Designing a nanobody against a DUF982 protein

The target is a DUF982 domain-containing protein from an unclassified Phyllobacterium, possibly just one domain of it: NVPIPRSGCMTNLNFQHVIVKNSGQMLNIASVEEASAFLAEGWPSQDGPRFRAASTACLGGLGGSVSINDVRNAFIDAAKEAGIYVSEKTGSNR

The starting design is a 121-residue nanobody: EVQLVESGGGLVQPGGSLRLSCAASGRSLDNFVLGWFRQAPGKGRELVASILWRGGLTYYPDSVEGRFTISRDNAKRMVYLQMNSLRAEDTAVYYCAALDLDGDRGTYQYWGQGTQVTVSS

The predicted pose of the binder on its target:
Amino acid sequence: NVPIPRSGCMTNLNFQHVIVKNSGQMLNIASVEEASAFLAEGWPSQDGPRFRAASTACLGGLGGSVSINDVRNAFIDAAKEAGIYVSEKTGSNR
Amino acid sequence: EVQLVESGGGLVQPGGSLRLSCAASGRSLDNFVLGWFRQAPGKGRELVASILWRGGLTYYPDSVEGRFTISRDNAKRMVYLQMNSLRAEDTAVYYCAALDLDGDRGTYQYWGQGTQVTVSS
């Protein structure tokens, strides 16, 4: 682990899988941090009200202020807005 | 590595204003989230503002929205927290923190030393 005084892994920010398209491939998003990274780095058009809502929810989720379910729902809405939504699955296997 | 150094804390009267600064040094912040957290005595740390370094998108919890503003200066590698309309309940140690979105950790990894803000009549 890292030089942080307490050991930690962000497994508690996991959520049920959401499948999206990424440059012609399927990408499985299963946590707040994965959603945050994809919105910031891989999103096809960083534009639109649902994109902004998901991005804001992720910032809140990373800091513990927004629930994981709210982040996931906002992310799904943004993926549908952007035309990259594929499906959502049960389970947290990753 | 990223190092964070806060400044600007102090004593202020209710209704007053204070501006905190956080100097970031080390590697590129392009894929980082920067945040301000606070911790009052006997309480856990809570997020009060965050900003996505690229693009500058911000988040505020309801307790401070409209009163606090986070901002950053890319060239100077600075993060600021402007605190207006301060209340006694804002009294806390304020920490600058950073999270690398490209890292394997889903938590803020880098923390400053903290700066005390006291709102007292």
């Amino acid at each position: 682990n890292v030089p942080i005084p307490r050991s930690g892994c962000m497994t508690n920010l996991n959520f049920q899988h959401v499948i999206v398209k990424n440059s012609g491939q399927m990408l499985n998003i299963a946590s707040v941090e994965e959603a945050s990274a994809f919105l910031a780095e891989g999103w096809p058009s960083q534009d639109g009200p649902r994109f902004r809502a998901a991005s804001t929810a992720c910032l809140g989720g990373l800091g513990g202020s927004v629930s994981i379910n709210d982040v996931r729902n906002a992310f799904i809405d943004a993926a549908k807005e952007a035309g990259i939504y594929v499906s959502e699955k049960t389970g947290s296997n990753r | 590595e990223v190092q964070l150094v806060e400044s600007g804390g102090g004593l202020v009267q209710p209704g007053g204003s204070l501006r905190l600064s956080c100097a970031a040094s080390g590697r590129s912040l392009d894929n980082f989230v920067l945040g301000w957290f606070r911790q009052a005595p006997g309480k856990g740390r809570e997020l009060v503002a965050s900003i996505l370094w690229r693009g500058g998108l911000t988040y505020y919890p309801d307790s401070v929205e409209g009163r606090f503003t986070i901002s950053r200066d890319n060239a100077k590698r600075m993060v600021y927290l402007q605190m207006n309309s301060l209340r006694a309940e804002d009294t806390a140690v304020y920490y600058c923190a950073a999270l690398d979105l490209d890292g394997d950790r889903g938590t803020y990894q880098y923390w400053g030393q903290g700066t005390q803000v006291t709102v007292s009549s």

Residues are numbered sequentially along each chain, not by an antibody scheme. All structures and binding outcomes here are computed, not measured.

The nanobody sits across a mostly helical surface. In CDR2, its L52 meets target A40, L57 meets target S55 and L59, and Y59 spreads over target T56, L59, G60, S65 and V66. Its V33, in CDR1, also touches target L59, while framework residues F37 and L47 cover target G63. In CDR3, L99 rests on target L62, L101 on target S36 and A37, and T107 on target M10, with D102 near target E41.

Trial 1. The changes are R to S at position 54 and T to N at position 107. Predicted effect on affinity: strongly detrimental. Binder R54 only grazes target A40, and T107 leans on target M10. The variant has no reliable pose, so the loss cannot be traced to either change.

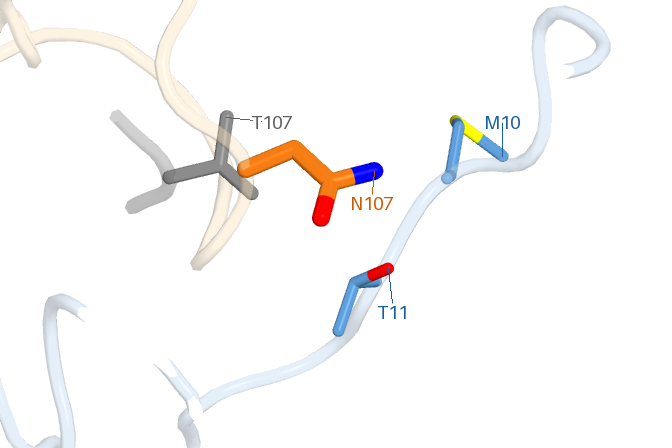
T to N at position 107 beside target M10 and T11, with the old side chain gray, the new one orange and target residues blue. The close-ups each come from a single predicted structure, whose polar contacts are dashed; the discussion ignores those that don't recur across predictions.

Trial 2. Relative to the starting design, L to W at position 101 with G to M at position 106 is predicted to disfavor complex formation. The tryptophan keeps target S36 and A37, adds A40 and L62, and hydrogen-bonds to the S36 backbone. The methionine presses on target E33, A37 and L62, where glycine made little contact. The pose also shifts, so the added bulk may displace an existing fit.

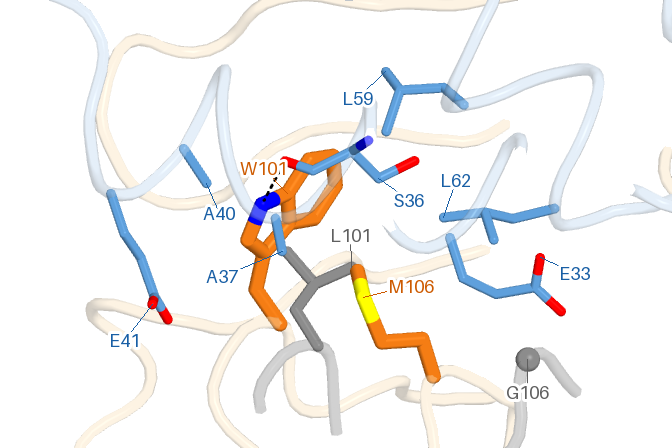
L to W at position 101 and G to M at position 106, near target E33, S36, A37 and L62.

Trial 3. The variant with L to I at position 101 loses much of its predicted affinity. Leucine lies against target S36 and A37, whereas isoleucine yields no dependable pose. The two are equally large and hydrophobic, but isoleucine branches closer to the backbone, suggesting that shape matters against this helix.

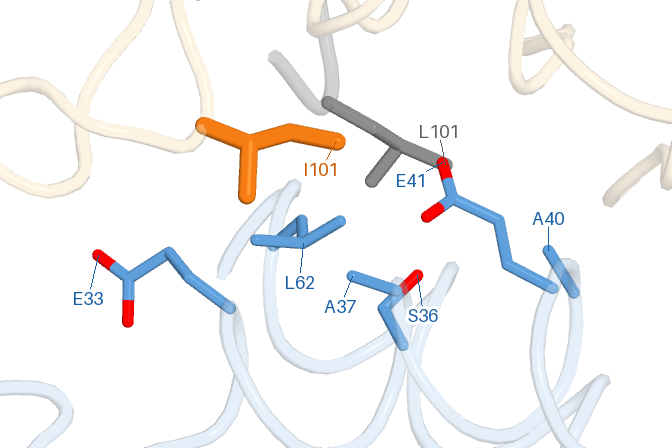
L to I at position 101, near target S36 and A37.

Trial 4. With S to W at position 50, the modelled binder engages the target far worse than the starting design does. The serine just brushes target L59, and the tryptophan variant finds no convincing placement. There may be too little room for a large ring.

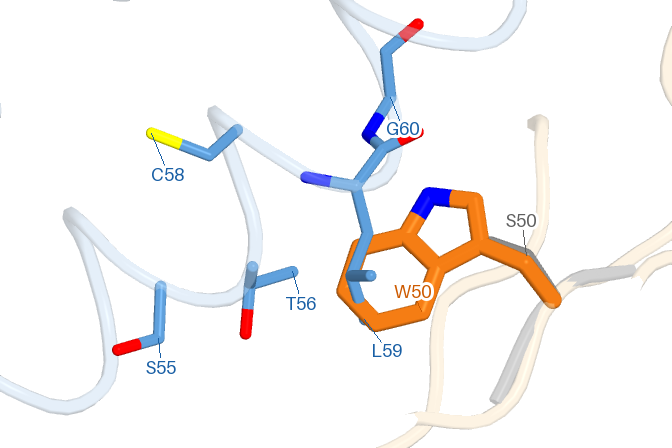
S to W at position 50 near target L59 and G60, with the variant laid onto the earlier pose.

Trial 5. Expected effect on affinity of T to Y at position 58: detrimental. Both side chains only skim target T56 and L59. Next door, binder L57 trades target S55 and L59 for F51, so the ring may disturb its neighbor while adding little itself.

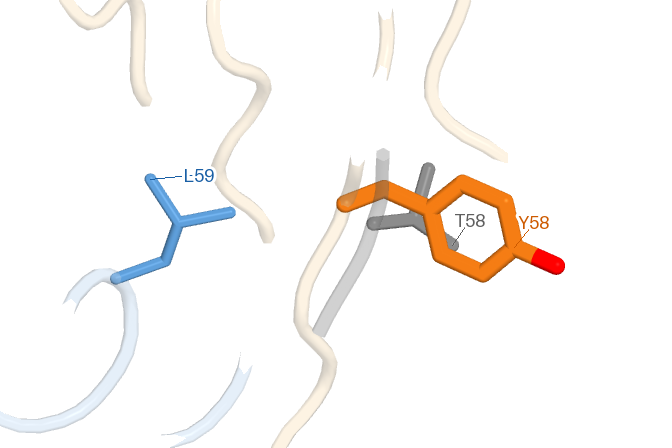
T to Y at position 58, near target L59.

Trial 6. Together, Y to N at position 59 and Y to F at position 108 are predicted to strongly disfavor complex formation. Binder Y59 covers the patch around target T56 and V66, while Y108 only lightly touches target I4, L62 and G63. No reliable pose remains. Losing the broad ring at 59 is a plausible cause, though the pairing leaves that open.

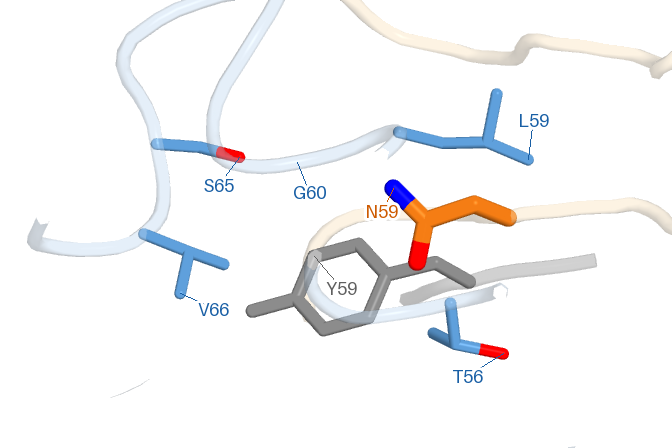
Y to N at position 59, near target T56, L59, G60, S65 and V66.

Trial 7. The variant with S to M at position 50 loses a great deal of predicted affinity. Serine's light touch on target L59 gives way to an uncertain pose. Methionine is more flexible than tryptophan yet fares badly too, again suggesting a tight space.

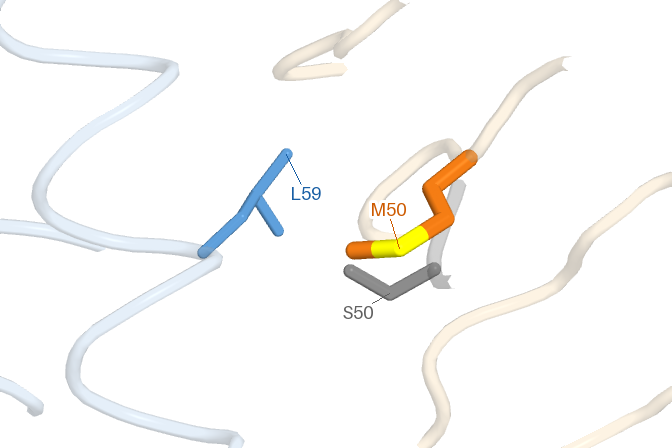
S to M at position 50, near target L59.

Trial 8. With T to N at position 58 and Y to W at position 59, predicted engagement is far worse than for the starting design. Binder T58 has only marginal contacts with target T56 and L59, while Y59 has extensive ones. The variant cannot be placed with confidence. Keeping an aromatic ring at 59 is not enough in this pairing, though either change could be responsible.

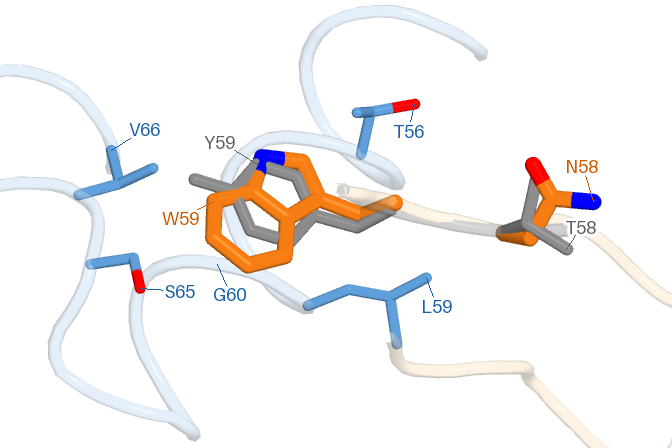
Y to W at position 59 and T to N at position 58 near target T56, L59 and V66, with the variant laid onto the earlier pose.

Trial 9. The changes are D to R at position 102 and G to P at position 106. Predicted effect on affinity: beneficial. The aspartate placed a negative charge near target E41, and arginine turns that into a salt bridge. Proline settles against target E33, which glycine only grazed, and may stiffen the loop. Binder R105 also picks up target M10, while L101 loses target A37. The charge reversal is an appealing explanation, but it is not tested alone. Both changes carry forward.

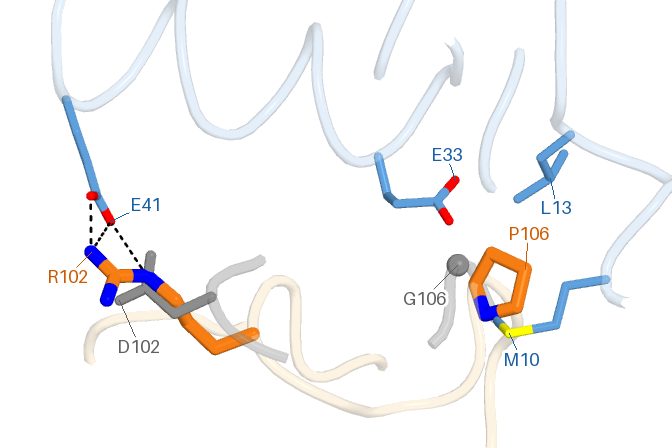
G to P at position 106 and D to R at position 102, near target L13, E33 and E41.

Trial 10. Relative to the best design so far, G to L at position 55 is predicted to favor complex formation. Glycine has no steady contact, whereas leucine reaches target Q46 and F51. Binder L57 moves from target L59 to F51, and binder L52 engages target A40 and L59, although R105 loses target M10. A hydrophobic cluster around the target's phenylalanine probably accounts for the gain. This change is kept too.

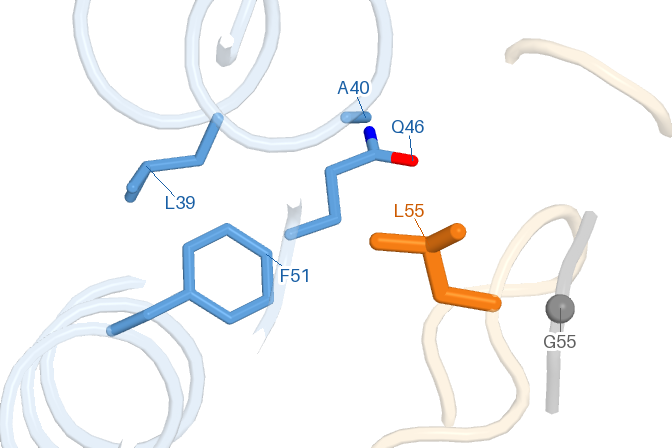
G to L at position 55, near target Q46 and F51.

Trial 11. The variant with S to N at position 50 roughly keeps its predicted affinity. Asparagine fits against target L59 and hydrogen-bonds to its backbone, going beyond serine's faint contact. A modest polar side chain seems to be tolerated, though the cost of shedding water may cancel the new bond. Serine stays.

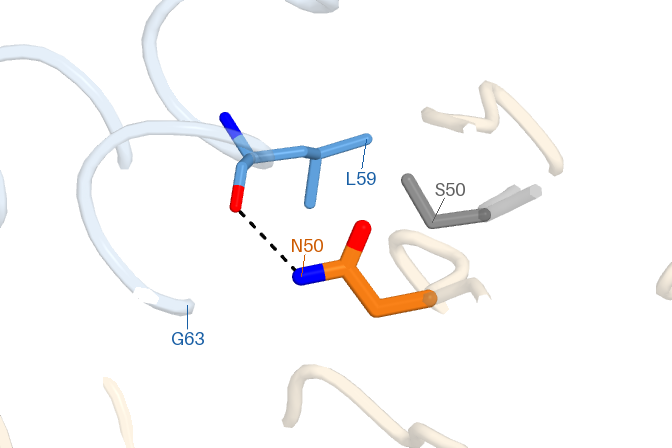
S to N at position 50, near target L59 and G63.

Trial 12. With L to S at position 55, the modelled target is engaged worse than by the best design so far. Serine holds neither target Q46 nor F51. Binder L57 slips from target F51 back to L59, binder L52 loses target L59, and a backbone hydrogen bond from binder T58 to target T56 disappears. The leucine appears to support its neighbors as well.

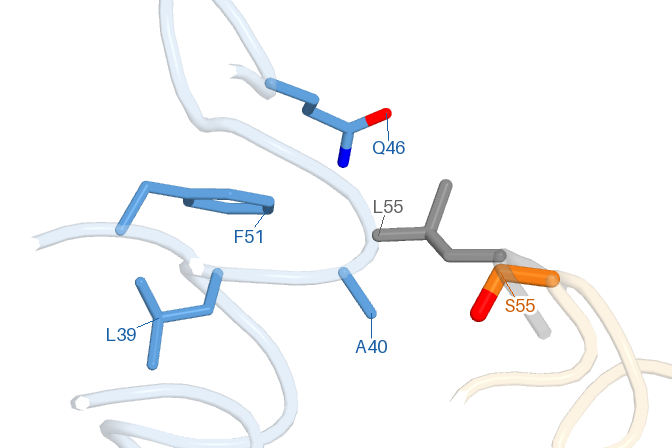
L to S at position 55, near target Q46 and F51.

Trial 13. Expected effect on affinity of L to A at position 55: strongly detrimental. Alanine loses target F51 and scarcely reaches Q46, and binder L52 again lets go of target L59. A nonpolar side chain seems to need length here, although the contacts do not explain why the drop is steeper than with serine.

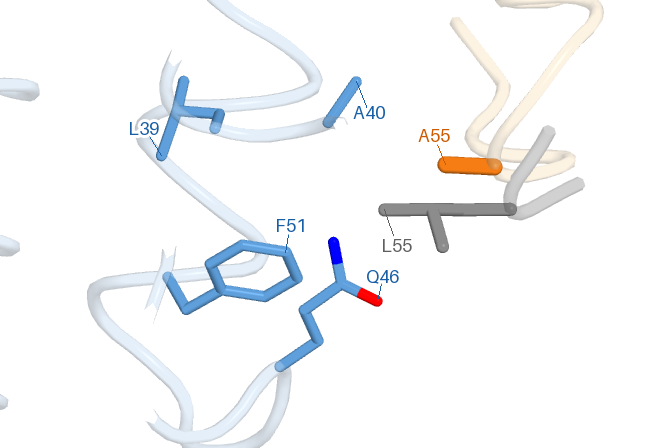
L to A at position 55, near target Q46 and F51.

Trial 14. Compared with the best design so far, Y to L at position 59 is predicted to strongly disfavor complex formation. Leucine retains target L59 but gives up T56, G60, S65 and V66. Binder L57 loses target F51 and T58 loses its hydrogen bond, while binder N31 gains one to target E41. This change isolates the tyrosine, and suggests that its broad, flat side chain suits the patch.

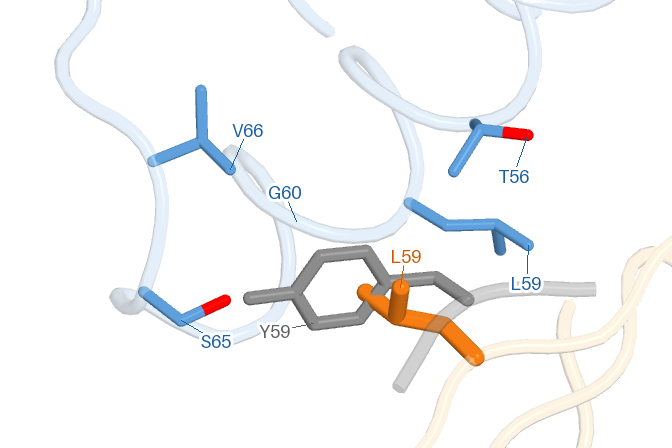
Y to L at position 59, near target T56, L59, G60, S65 and V66.

Trial 15. The variant with L to Y at position 57 loses predicted affinity. Tyrosine preserves leucine's contacts with target F51 and S55 and adds R52. The contacts alone do not explain the decline, though the ring may fit less comfortably.

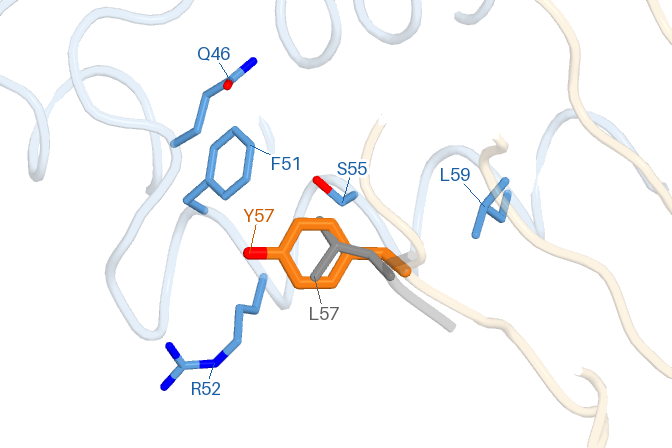
L to Y at position 57, near target F51, R52 and S55.

Trial 16. With L to I at position 57 and P to G at position 106, predicted engagement is about as good as for the best design so far. Isoleucine keeps target F51 and S55. Glycine only skims target L13, E33 and L62, where proline rested on T11, L13 and E33, and binder T58 loses its hydrogen bond. Unless the changes offset each other, the proline is dispensable. Neither change is adopted.

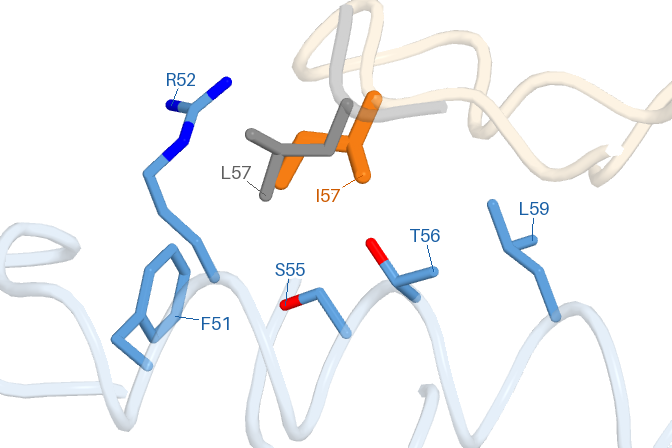
L to I at position 57, near target F51 and S55.

Trial 17. Predicted effect on affinity of D to G at position 104: beneficial. Aspartate has no steady contact and glycine just grazes target E33, so packing explains little. Removing a negative charge near the target's glutamates may help, as may a freer backbone. The glycine carries forward.

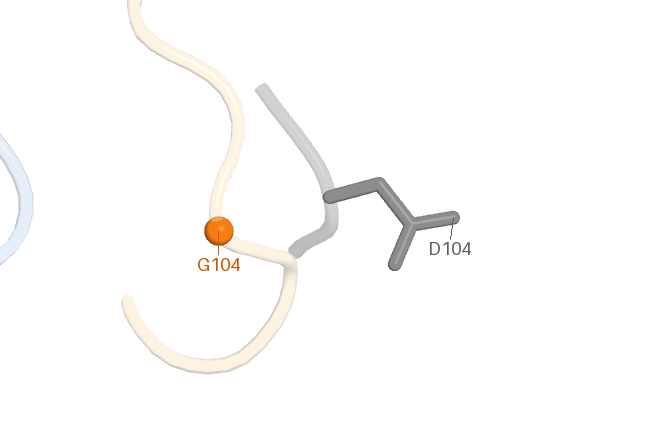
D to G at position 104, with the old binder laid onto the new pose and no target residue close enough to draw.

Trial 18. Relative to the best design so far, R to N at position 102 with G to R at position 104 is predicted to disfavor complex formation. The salt bridge to target E41 disappears, neither new side chain makes steady contact, and binder P106 loses target T11. Positive charge may need precise placement, though losing the glycine could also contribute.

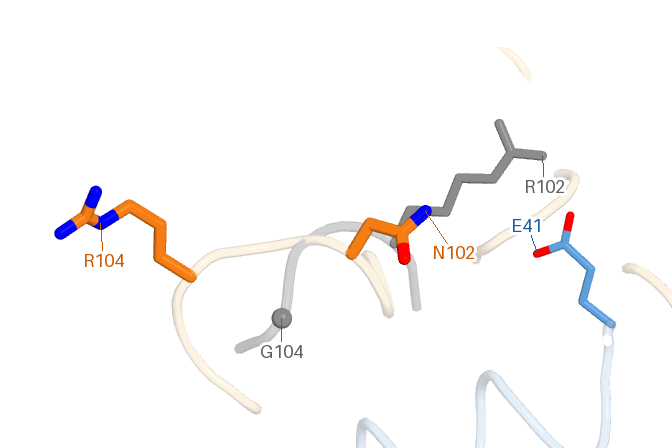
R to N at position 102 and G to R at position 104, near target E41.

The best design overall comes from trial 17, and combines G to L at position 55, D to R at 102, D to G at 104 and G to P at 106. It has a confidently modelled interface and is predicted to bind far better than the starting design.

Its sequence is: EVQLVESGGGLVQPGGSLRLSCAASGRSLDNFVLGWFRQAPGKGRELVASILWRLGLTYYPDSVEGRFTISRDNAKRMVYLQMNSLRAEDTAVYYCAALDLRGGRPTYQYWGQGTQVTVSS

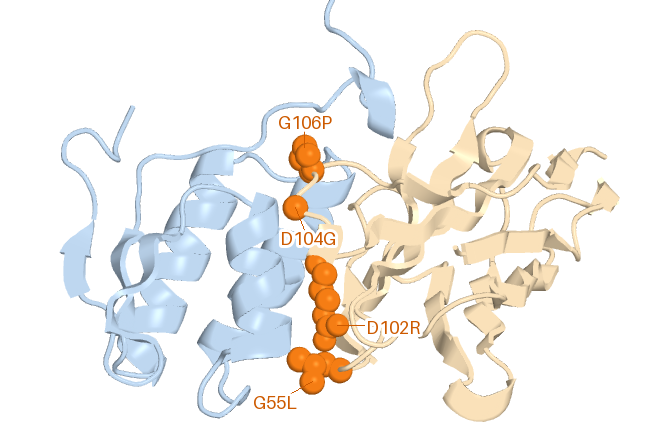
The whole final complex, with the target pale blue, the binder pale orange and side chains that differ from the start as orange spheres.

For this target, the predictions favor a hydrophobic CDR2 face, with tyrosine at binder position 59 over the patch from target T56 to V66, leucine at 55 against target Q46 and F51, and leucine or perhaps isoleucine at 57. In CDR3, they favor leucine at 101 against target S36 and A37, arginine at 102 opposite target E41, and glycine at 104, with proline at 106 apparently optional. Binder V33, L47, L52 and L99 complete the interface, but no trial tests them.

The predictions argue against bulk at position 50, where serine or asparagine fits, and against small side chains at 55, tyrosine at 57 or 58, and replacing Y59 or L101. Acidic residues at 102 and 104 also look unfavorable. Here, added contacts appear useful only when they suit the local shape and charge.